# Substitutions in an antibody Fv against desulfoferrodoxin

The surface of Sporomusaceae desulfoferrodoxin covered by this antibody Fv was made mostly of loops, with a few strands among them. It was rich in acidic side chains, but also offered lysines and a patch of methionine, valine and histidine. Every structure here was computed, and each verdict on binding came from a predicted interface score rather than an experiment.

Target: MNFYQCEDCGNIAGLITDNGGKLTCCDKQMAKLEANVMEGSKEKHIPVAVKEDDMLKVSVGASPHKMLPEHYTYWVAVTTEDRDEFVYLKPGMVPEATFPYLGKGTVYAYCNVHGLWKSEI

Starting Fv: VH: EVQLVESGGGLVQPGGSLRLSCAASGFTVRYHYIHWVRQAPGKGLEWVAYIHPNKDLTSYADSVKGRFTISADTSKNTAYLQMNSLRAEDTAVYYCARTPGPPGTENNPMPGNTLAYWGQGTLVTVSS VL: DIQMTQSPSSLSASVGDRVTITCRASQSDDDELAWYQQKPGKAPKLLIYSASRLLSGVPSRFSGSRSGTDFTLTISSLQPEDFATYYCQQSEDLPWTFGQGTKVEIK

Computed backbone of the complex, before any changes:
């Protein structure tokens, strides 16, 4: 899934059907949000997914990410061929999420300080 | 063309009050972290406070807590620092600063907790 | 609170010299450190973010590094325009804190 972000208001849009058109927000073209390109501790940001029975347990990351009001993981997502699911987190929560295991896909985690991170499943 | 312009500095007696303004252009104050950082004459930099207007978040250094109030008027695209019960040790140049936009876009390689944009500063002198 | 201990407090060097400035954090778990340059009468200017990343437009003679809680700013060949005071700043935990500054004077 491709994600785009407004550089002013911070809105994130994920394209469900992508025909290559331009996205605008706040009278500006939205910028593409790239995964795994930011500096920062990879062991705290790259999501770790473990299959347990019919469930996928995701931690952000191998070492727990901060969950402070000014610095936290906003959401975790799993995208597969058939389904995309999002779990939204708040400050003070454990940086974890549980999903049904649906096979091959991509796990994303978004941090408001260090951007988008991903791993494959 | 992100710009920050401070104003409202001047000479004030101990126990007095001042309100500093940080007028912003090139971005919408509502959606950004705005910080105040001060520097006493001949001294180093000291973080004072931040606000994020849309998130309704504020934080203060212990040295100013209870005396200073950070606020924003989003209709004027301006942040403020209300300084009450001023002391001689509050004498400083006061800077407003902004963190980068959302991290990880093609135009913003910086993490969201970096002070990337600074105003010119405004001098506050607290003296009898 | 994270305390930043910066050294030296001042130094004098000649044009072309290699200059090294050090900050030590009382604790550090990540590369959440920036370096600023400040010239007299001016606002601080960001040079380096994430301990080692050069801001676009900053000359390549500037570099930053981290070893545990020790952070280093290096100017490989000092130029006349590098006369300034340099500050490190941690943004890992609030309150954000700065080193005391290093004044670089050109002989």
């Amino acid at each position: 899934m491709n994600f785009y972000q407004c550089e002013d208001c911070g809105n994130i849009a994920g394209l469900i059907t992508d025909n290559g058109g331009k996205l605008t927000c706040c009278d500006k073209q939205m910028a593409k949000l790239e995964a795994n390109v930011m500096e920062g501790s990879k062991e705290k940001h790259i999501p770790v997914a473990v299959k347990e029975d019919d469930m996928l347990k995701v931690s952000v990351g191998a070492s727990p990410h901060k969950m402070l009001p000014e610095h936290y993981t906003y959401w975790v997502a799993v995208t597969t061929e058939d389904r995309d699911e999002f779990v939204y987190l708040k400050p003070g929560m454990v940086p974890e999420a549980t999903f049904p295991y649906l096979g091959k896909g991509t796990v994303y985690a978004y941090c408001n300080v260090h951007g988008l991170w991903k791993s494959e499943i | 063309e992100v710009q920050l312009v401070e104003s409202g500095g001047g000479l004030v007696q101990p126990g007095g009050s001042l309100r500093l303004s940080c007028a912003a252009s090139g971005f919408t104050v509502r959606y950004h972290y705005i910080h105040w950082v001060r520097q006493a004459p001949g001294k180093g930099l000291e973080w004072v406070a931040y606000i994020h207007p849309n998130k309704d978040l504020t934080s203060y250094a212990d040295s100013v807590k209870g005396r200073f109030t950070i606020s924003a008027d989003t209709s004027k695209n301006t942040a403020y620092l209300q300084m009450n019960s001023l002391r001689a040790e509050d004498t400083a140049v006061y800077y407003c600063a902004r963190t980068p936009g959302p991290p990880g876009t093609e135009n913003n390689p910086m993490p969201g907790n970096t002070l990337a944009y600074w105003g010119q500063g405004t001098l506050v002198t607290v003296s009898s | 609170d994270i305390q930043m201990t910066q050294s030296p407090s001042s130094l004098s060097a000649s044009v072309g010299d290699r200059v090294t400035i050090t900050c030590r954090a009382s604790q550090s778990d990540d590369d959440e450190l920036a370096w600023y340059q400040q010239k007299p009468g001016k606002a601080p200017k960001l040079l380096i973010y994430s301990a080692s990343r050069l801001l676009s437009g900053v000359p390549s003679r500037f570099s930053g590094s981290r070893s545990g809680t020790d952070f280093t700013l290096t100017i490989s060949s000092l130029q006349p325009e590098d006369f300034a005071t340099y500050y490190c700043q941690q943004s890992e935990d609030l309150p954000w804190t700065f080193g005391q500054g290093t004044k670089v004077e050109i002989k």

H: and L: mark the antibody's heavy and light chains, and residues without a prefix belong to the target. Numbering is sequential along each chain. Each step was built on, and compared with, the best design so far, called the parent sequence.

In the starting model, CDR-H1 sat over D8, CDR-H2 reached P69 and Y74, and CDR-H3 stretched from E7 to the patch around M38, V113 and H114. The light chain formed salt bridges with E39, K44 and K66.

## Step 1: H:P103->N/H:N113->F

H:P103->N/H:N113->F, both in CDR-H3, brought a large predicted loss. The proline had nestled against M38 and the stretch from N112 to G115. Asparagine instead hydrogen-bonded to Y110 and the backbone of N112 and V113, while the phenylalanine kept the V113 contact and reached E70. L:E32 also lost its salt bridge to K66. The new hydrogen bonds may have been poor compensation for proline's fit and rigidity, though the substitutions could not be judged separately.

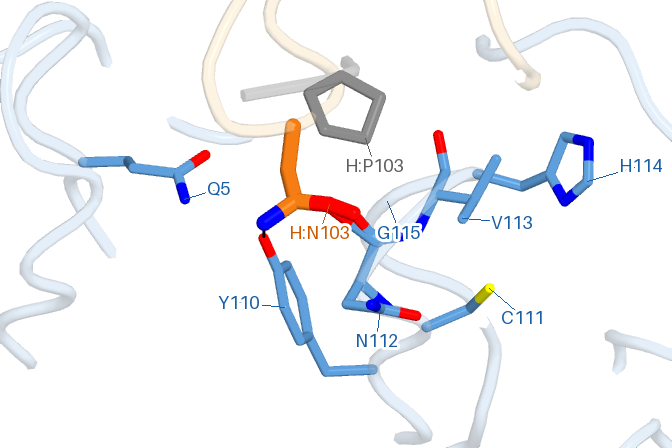
H:P103->N beside Y110 and N112 to G115, with the old side chain gray, the new one orange and target residues blue. Dashes in these pictures mark polar contacts in a single prediction; a bond that most other predictions lack is treated as absent in the text.

## Step 2: H:F27->Y/H:P103->Y

The predicted effect of H:F27->Y/H:P103->Y was negative. Tyrosine at H:103 kept N112 and V113 but gave up M38, H114 and G115, suggesting that a large ring could not sit as proline had. In CDR-H1, H:27 lost its faint contact with D8, and both H:T28 and H:H32 lost a hydrogen bond to that aspartate.

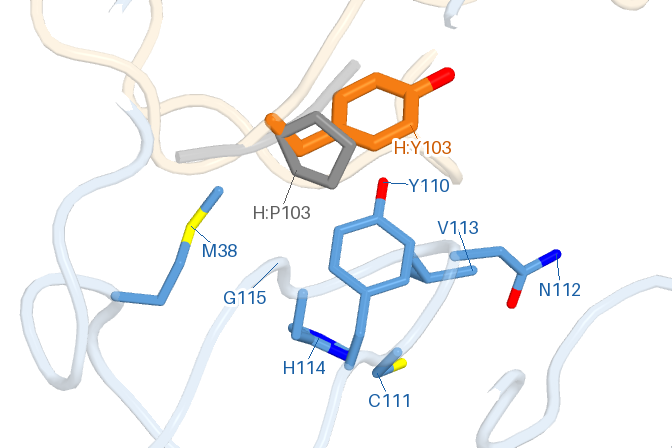
H:P103->Y with M38 and Y110 to G115.

## Step 3: H:P102->N/H:G104->L/H:G112->T

With H:P102->N/H:G104->L/H:G112->T, the design was inferior by the score. Asparagine preserved the contacts with Q5 and E7 and bonded to the C6 backbone, and threonine added a bond to the N112 backbone. Leucine reached M38 and H114, but the backbone hydrogen bond from H:G104 to E34 disappeared. Proline and glycine have unusual backbone preferences, so replacing them may have distorted CDR-H3.

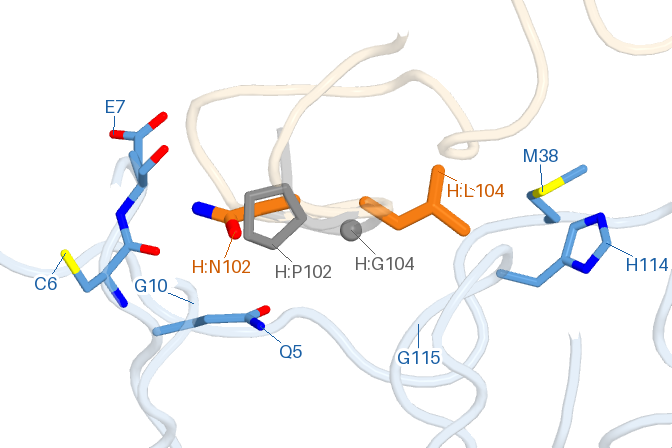
H:P102->N/H:G104->L near Q5, C6, E7, M38 and H114.

## Step 4: H:T28->K/L:E32->T

H:T28->K/L:E32->T left the prediction about level. Lysine lost the threonine's hydrogen bonds to D8 and formed no salt bridge in their place. In CDR-L1, the shorter threonine gave up the glutamate's salt bridge to K66 and only grazed H114. H:Y50 gained contact with E70, but the lost bonds seemed dispensable in any case.

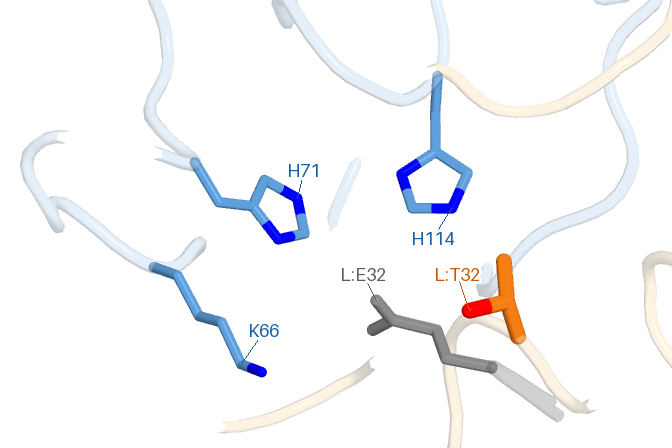
L:E32->T with K66, H71 and H114.

## Step 5: H:H32->F/H:G112->S

No clear predicted change followed H:H32->F/H:G112->S. Phenylalanine, which has no side-chain hydrogen-bond donor, rested against D8 where histidine had bonded to it. Serine kept the glycine's backbone bond with V113 and added a bond to the N112 backbone. The starting design remained the parent sequence.

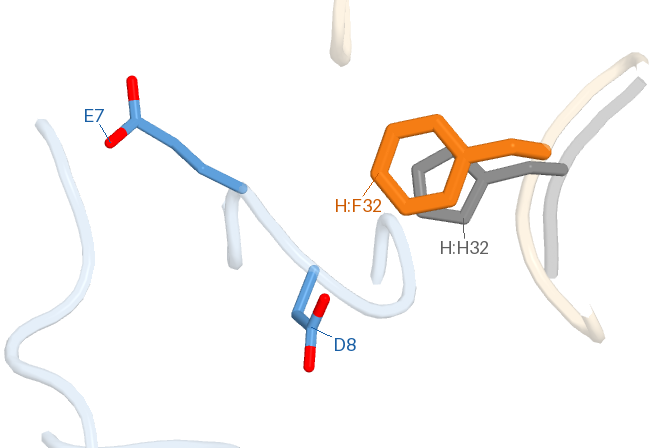
H:H32->F beside E7 and D8.

## Step 6: H:G112->D/L:D29->F

H:G112->D/L:D29->F was also neutral by the score. The backbone bond with V113 survived again, as one might expect of a bond that needs no side chain. Phenylalanine in CDR-L1 abandoned the salt bridge to K44 without finding another partner, and L:E32 switched from K66 to a hydrogen bond with H114. Such charge pairs may be worth little when water competes for them.

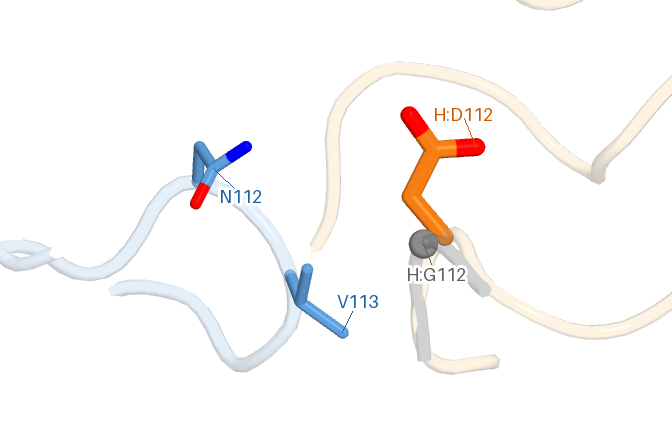
H:G112->D next to N112 and V113.

## Step 7: H:H32->F/H:K55->E

H:H32->F/H:K55->E produced a predicted gain and became the parent sequence. Phenylalanine again lay against D8. In CDR-H2, glutamate lost the lysine's hydrogen bond to Y74 and hardly reached that ring, while H:Y50 settled against E70. The phenylalanine had been neutral with a different partner in step 5, which hinted at a role for H:K55->E, but the contacts offered no clear explanation.

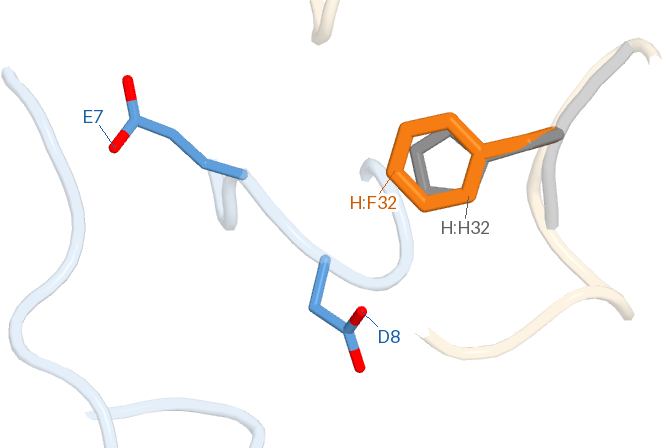
H:H32->F with the target's E7 and D8.

## Step 8: H:Y33->H/H:P111->I

The H:Y33->H/H:P111->I variant was expected to be a much weaker binder. The CDR-H1 tyrosine had brushed P69, E70 and N112, whereas histidine held no stable contact. Isoleucine kept the proline's contact with M38 and added H114, yet H:P103 slipped off N112 and H:E106 approached the like-charged E34. Losing the proline's constraint may have shifted CDR-H3, or the tyrosine may have supported the surrounding loops.

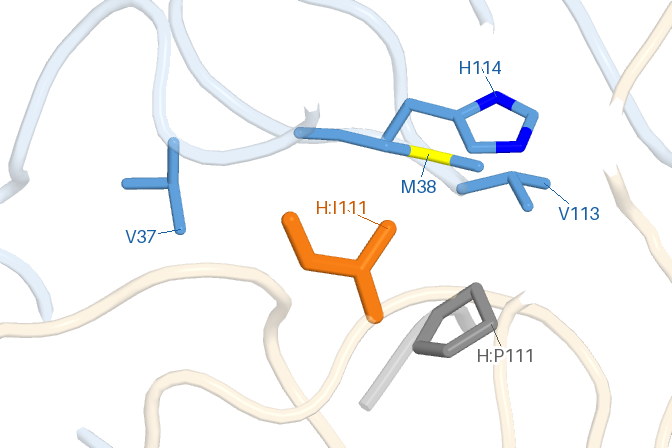
H:P111->I among V37, M38, V113 and H114.

## Step 9: H:Y33->A/H:P111->V/L:E32->H

A large predicted loss came with H:Y33->A/H:P111->V/L:E32->H. Alanine lost the tyrosine's light contacts, and valine touched M38 and H114 as isoleucine had. The new histidine hydrogen-bonded to H114, while L:E92 took over the salt bridge to K66. This echoed step 8, but because H:Y33 and H:P111 changed together both times, their contributions stayed entangled.

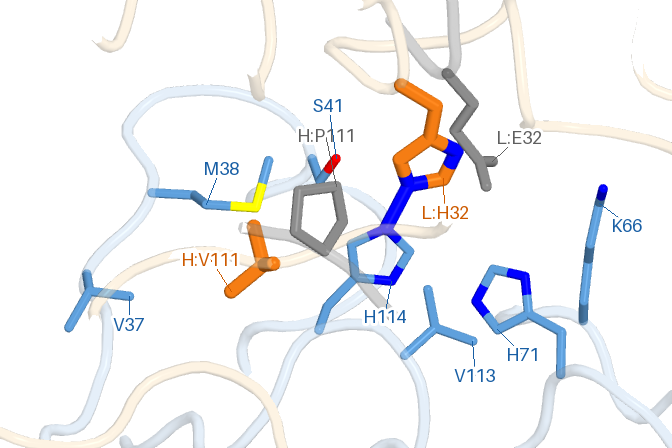
L:E32->H/H:P111->V around M38, K66, V113 and H114.

## Step 10: H:Y50->A/L:D93->F

After H:Y50->A/L:D93->F, the prediction hardly moved. Alanine removed the CDR-H2 contact with E70, casting doubt on that contact as the source of the gain in step 7. In CDR-L3, phenylalanine exchanged a salt bridge with K66 for packing against K66 and L68. Lysine's long hydrocarbon stem can accommodate a ring, which may have balanced the exchange.

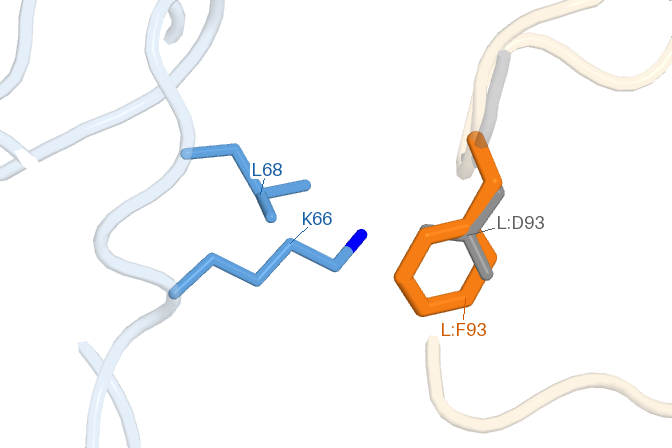
L:D93->F against K66 and L68.

## Step 11: H:G112->N/L:D31->Q

H:G112->N/L:D31->Q was superior by the score, and both substitutions were carried forward. Asparagine retained the backbone bond with V113, and neither residue at L:31 made lasting contact. The differences lay nearby: L:D30 paired with K44, L:E92 paired with K66, and L:E32 moved from K66 to bond with H114. Removing a charge from the acidic CDR-L1 may have let its neighbors settle better, though neither substitution was tested alone.

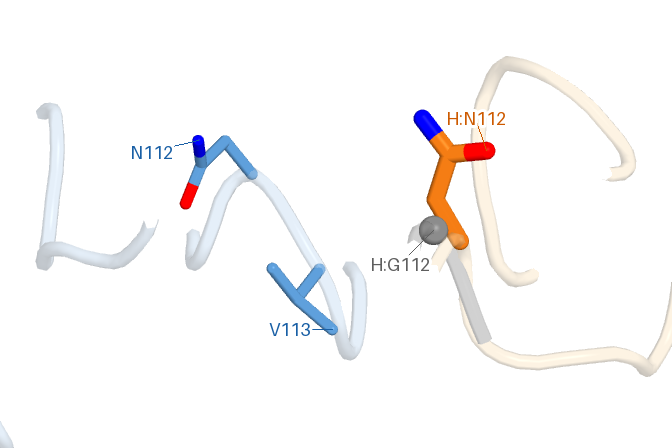
H:G112->N alongside N112 and V113.

## Step 12: H:T28->N/H:M110->I

The predicted effect of H:T28->N/H:M110->I was negligible. As in step 4, replacing the threonine erased its hydrogen bonds to D8 without an evident net cost. Isoleucine in CDR-H3 only skimmed M38, as methionine had, while neighboring H:P111 gained contact with H114. The parent sequence was kept.

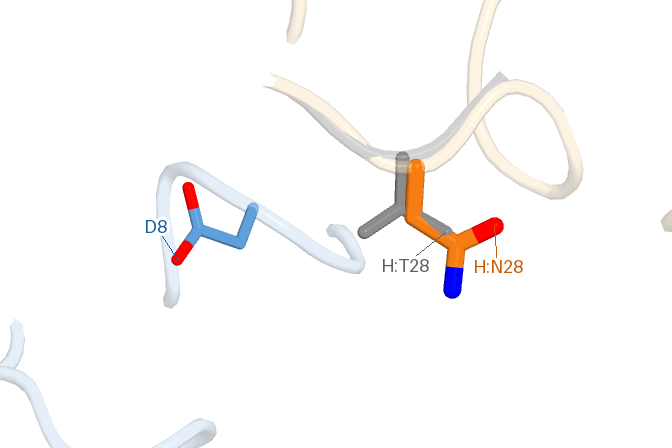
H:T28->N near D8.

## Step 13: H:T28->S/H:F32->Y/H:M110->I

H:T28->S/H:F32->Y/H:M110->I gave a predicted loss. Serine did not hold D8, and isoleucine again stayed at the edge of M38. Tyrosine left the phenylalanine's contact with D8 and bonded to the E7 backbone. H:E106 also came away from A31 and K32, and L:D30 from K44. Since step 12 had tolerated the isoleucine and the loss of H:T28, the tyrosine's hydroxyl was the likeliest, though unproven, cause.

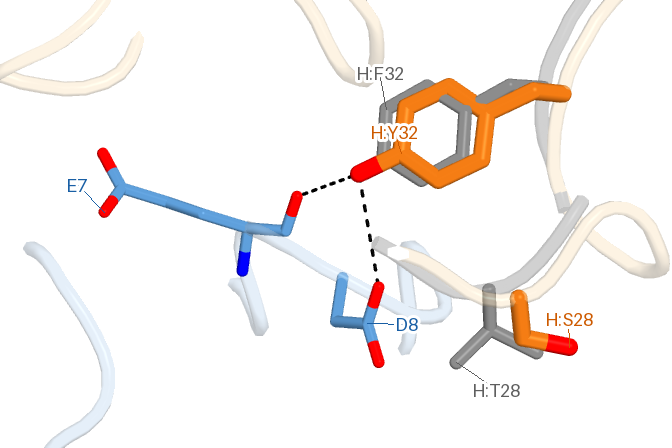
H:F32->Y/H:T28->S beside E7 and D8.

## Step 14: H:P102->I/H:P103->S

Replacing adjacent prolines, H:P102->I/H:P103->S was expected to weaken binding. Isoleucine preserved the packing against Q5 and E7, but serine touched only M38, surrendering the whole stretch from N112 to G115. H:T28 lost its bonds to D8 as well. Like asparagine and tyrosine before it, serine appeared unable to reproduce the fit of H:P103.

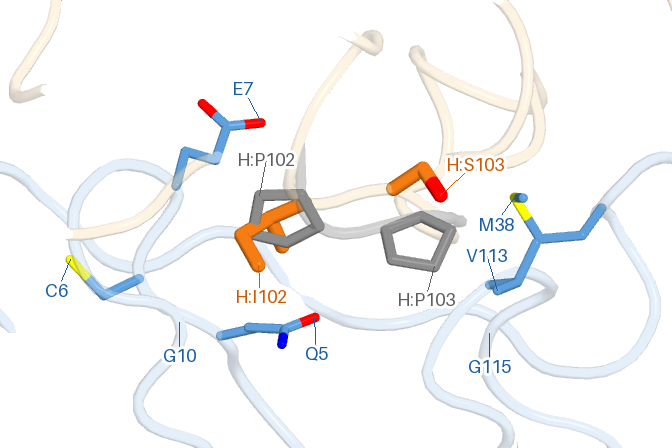
H:P103->S/H:P102->I with Q5, E7, M38, V113 and G115.

## Step 15: H:P102->R/H:N107->A/L:L94->W

The combination H:P102->R/H:N107->A/L:L94->W scored as inferior. Arginine touched Q5 and G10 and bonded to the D8 backbone, but formed no salt bridge with the nearby acids. Alanine removed the hydrogen bond from H:N107 to E7, while tryptophan lay against E70 as leucine had. H:P103, although unchanged, lost N112, V113 and H114, suggesting that its placement depended on the rest of the loop.

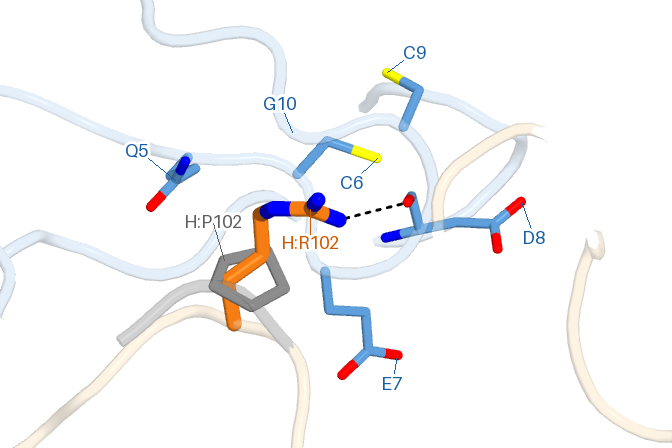
H:P102->R next to the target segment from Q5 to G10.

## Step 16: H:F27->L/H:P111->T/H:N113->G

For H:F27->L/H:P111->T/H:N113->G, the predicted effect was strongly negative. Threonine kept M38 but lost the proline's contact with V113, and glycine lost the asparagine's contact with that same valine. Leucine no longer brushed D8, and the bonds from H:T28 to D8 and L:D30 to K44 vanished. Uncovering V113 while loosening CDR-H3 was a plausible cause.

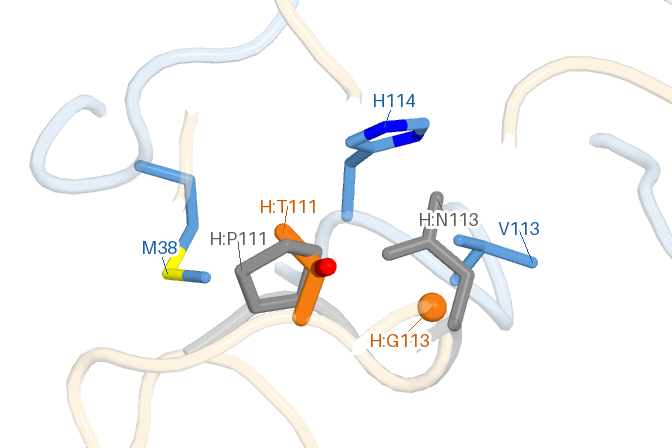
H:P111->T/H:N113->G around M38, V113 and H114.

## Step 17: H:P100->A/H:M110->I/L:D29->I

H:P100->A/H:M110->I/L:D29->I was expected to be a stronger binder and became the parent sequence. Neither H:100 nor L:29 had a persistent target contact before or after, and H:110 remained marginal to M38. Nearby, H:P111 gained H114 and L:Q31 met G40. The isoleucine at H:110 had brought no gain in steps 12 and 13, so the other substitutions may have helped indirectly, by relaxing CDR-H3 or reducing the charge of CDR-L1.

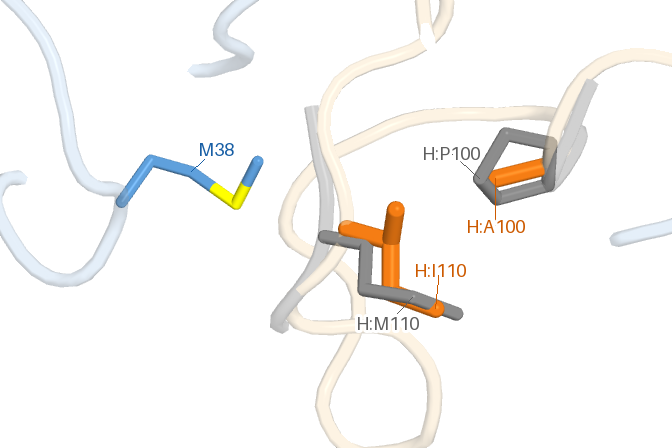
H:M110->I/H:P100->A shown with M38.

## The best design

The design from step 17 was the best overall, far superior to the start by the score and with a confidently predicted interface. It carried H:H32->F/H:K55->E from step 7, H:G112->N/L:D31->Q from step 11, and H:P100->A/H:M110->I/L:D29->I.

Final Fv: VH: EVQLVESGGGLVQPGGSLRLSCAASGFTVRYFYIHWVRQAPGKGLEWVAYIHPNEDLTSYADSVKGRFTISADTSKNTAYLQMNSLRAEDTAVYYCARTAGPPGTENNPIPNNTLAYWGQGTLVTVSS VL: DIQMTQSPSSLSASVGDRVTITCRASQSIDQELAWYQQKPGKAPKLLIYSASRLLSGVPSRFSGSRSGTDFTLTISSLQPEDFATYYCQQSEDLPWTFGQGTKVEIK

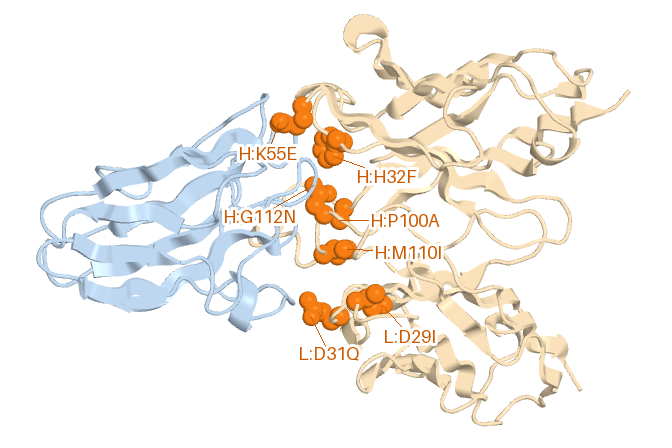
The final complex, with the target pale blue, the binder pale orange and side chains that differ from the start as orange spheres.

## What this target wants from a binder

The predictions favored a CDR-H3 that kept its shape and lay closely against the target. That meant compact, rigid prolines at H:102 against Q5 and E7, at H:103 against N112 to G115, and at H:111 against M38 and H114. The best model also retained H:G104 bonded to the E34 backbone, H:N113 against V113, and the neutral hydrogen-bond donors H:T105 and H:N107 at E7. H:112 tolerated several small or polar residues, all preserving the backbone bond with V113.

Around this core, the favored design had aromatic rings at H:Y31 and H:F32 over D8, and H:Y33 bonded to the E70 backbone. Its light chain matched L:D30 with K44, L:R53 with E39, and L:E92 and L:D93 with K66. Several individual salt bridges and the bonds from H:T28 looked expendable, and two of the predicted gains included removing an aspartate that had no stable target contact.

The predictions argued against replacing H:P102, H:P103 or H:P111, even for extra hydrogen bonds or nonpolar contact. They also suggested caution in shrinking H:Y33, changing H:N113 or adding a hydroxyl to H:F32. Because substitutions always came in groups, these were patterns across variants, and the gains came from positions that touched the target lightly or sat beside its main contacts.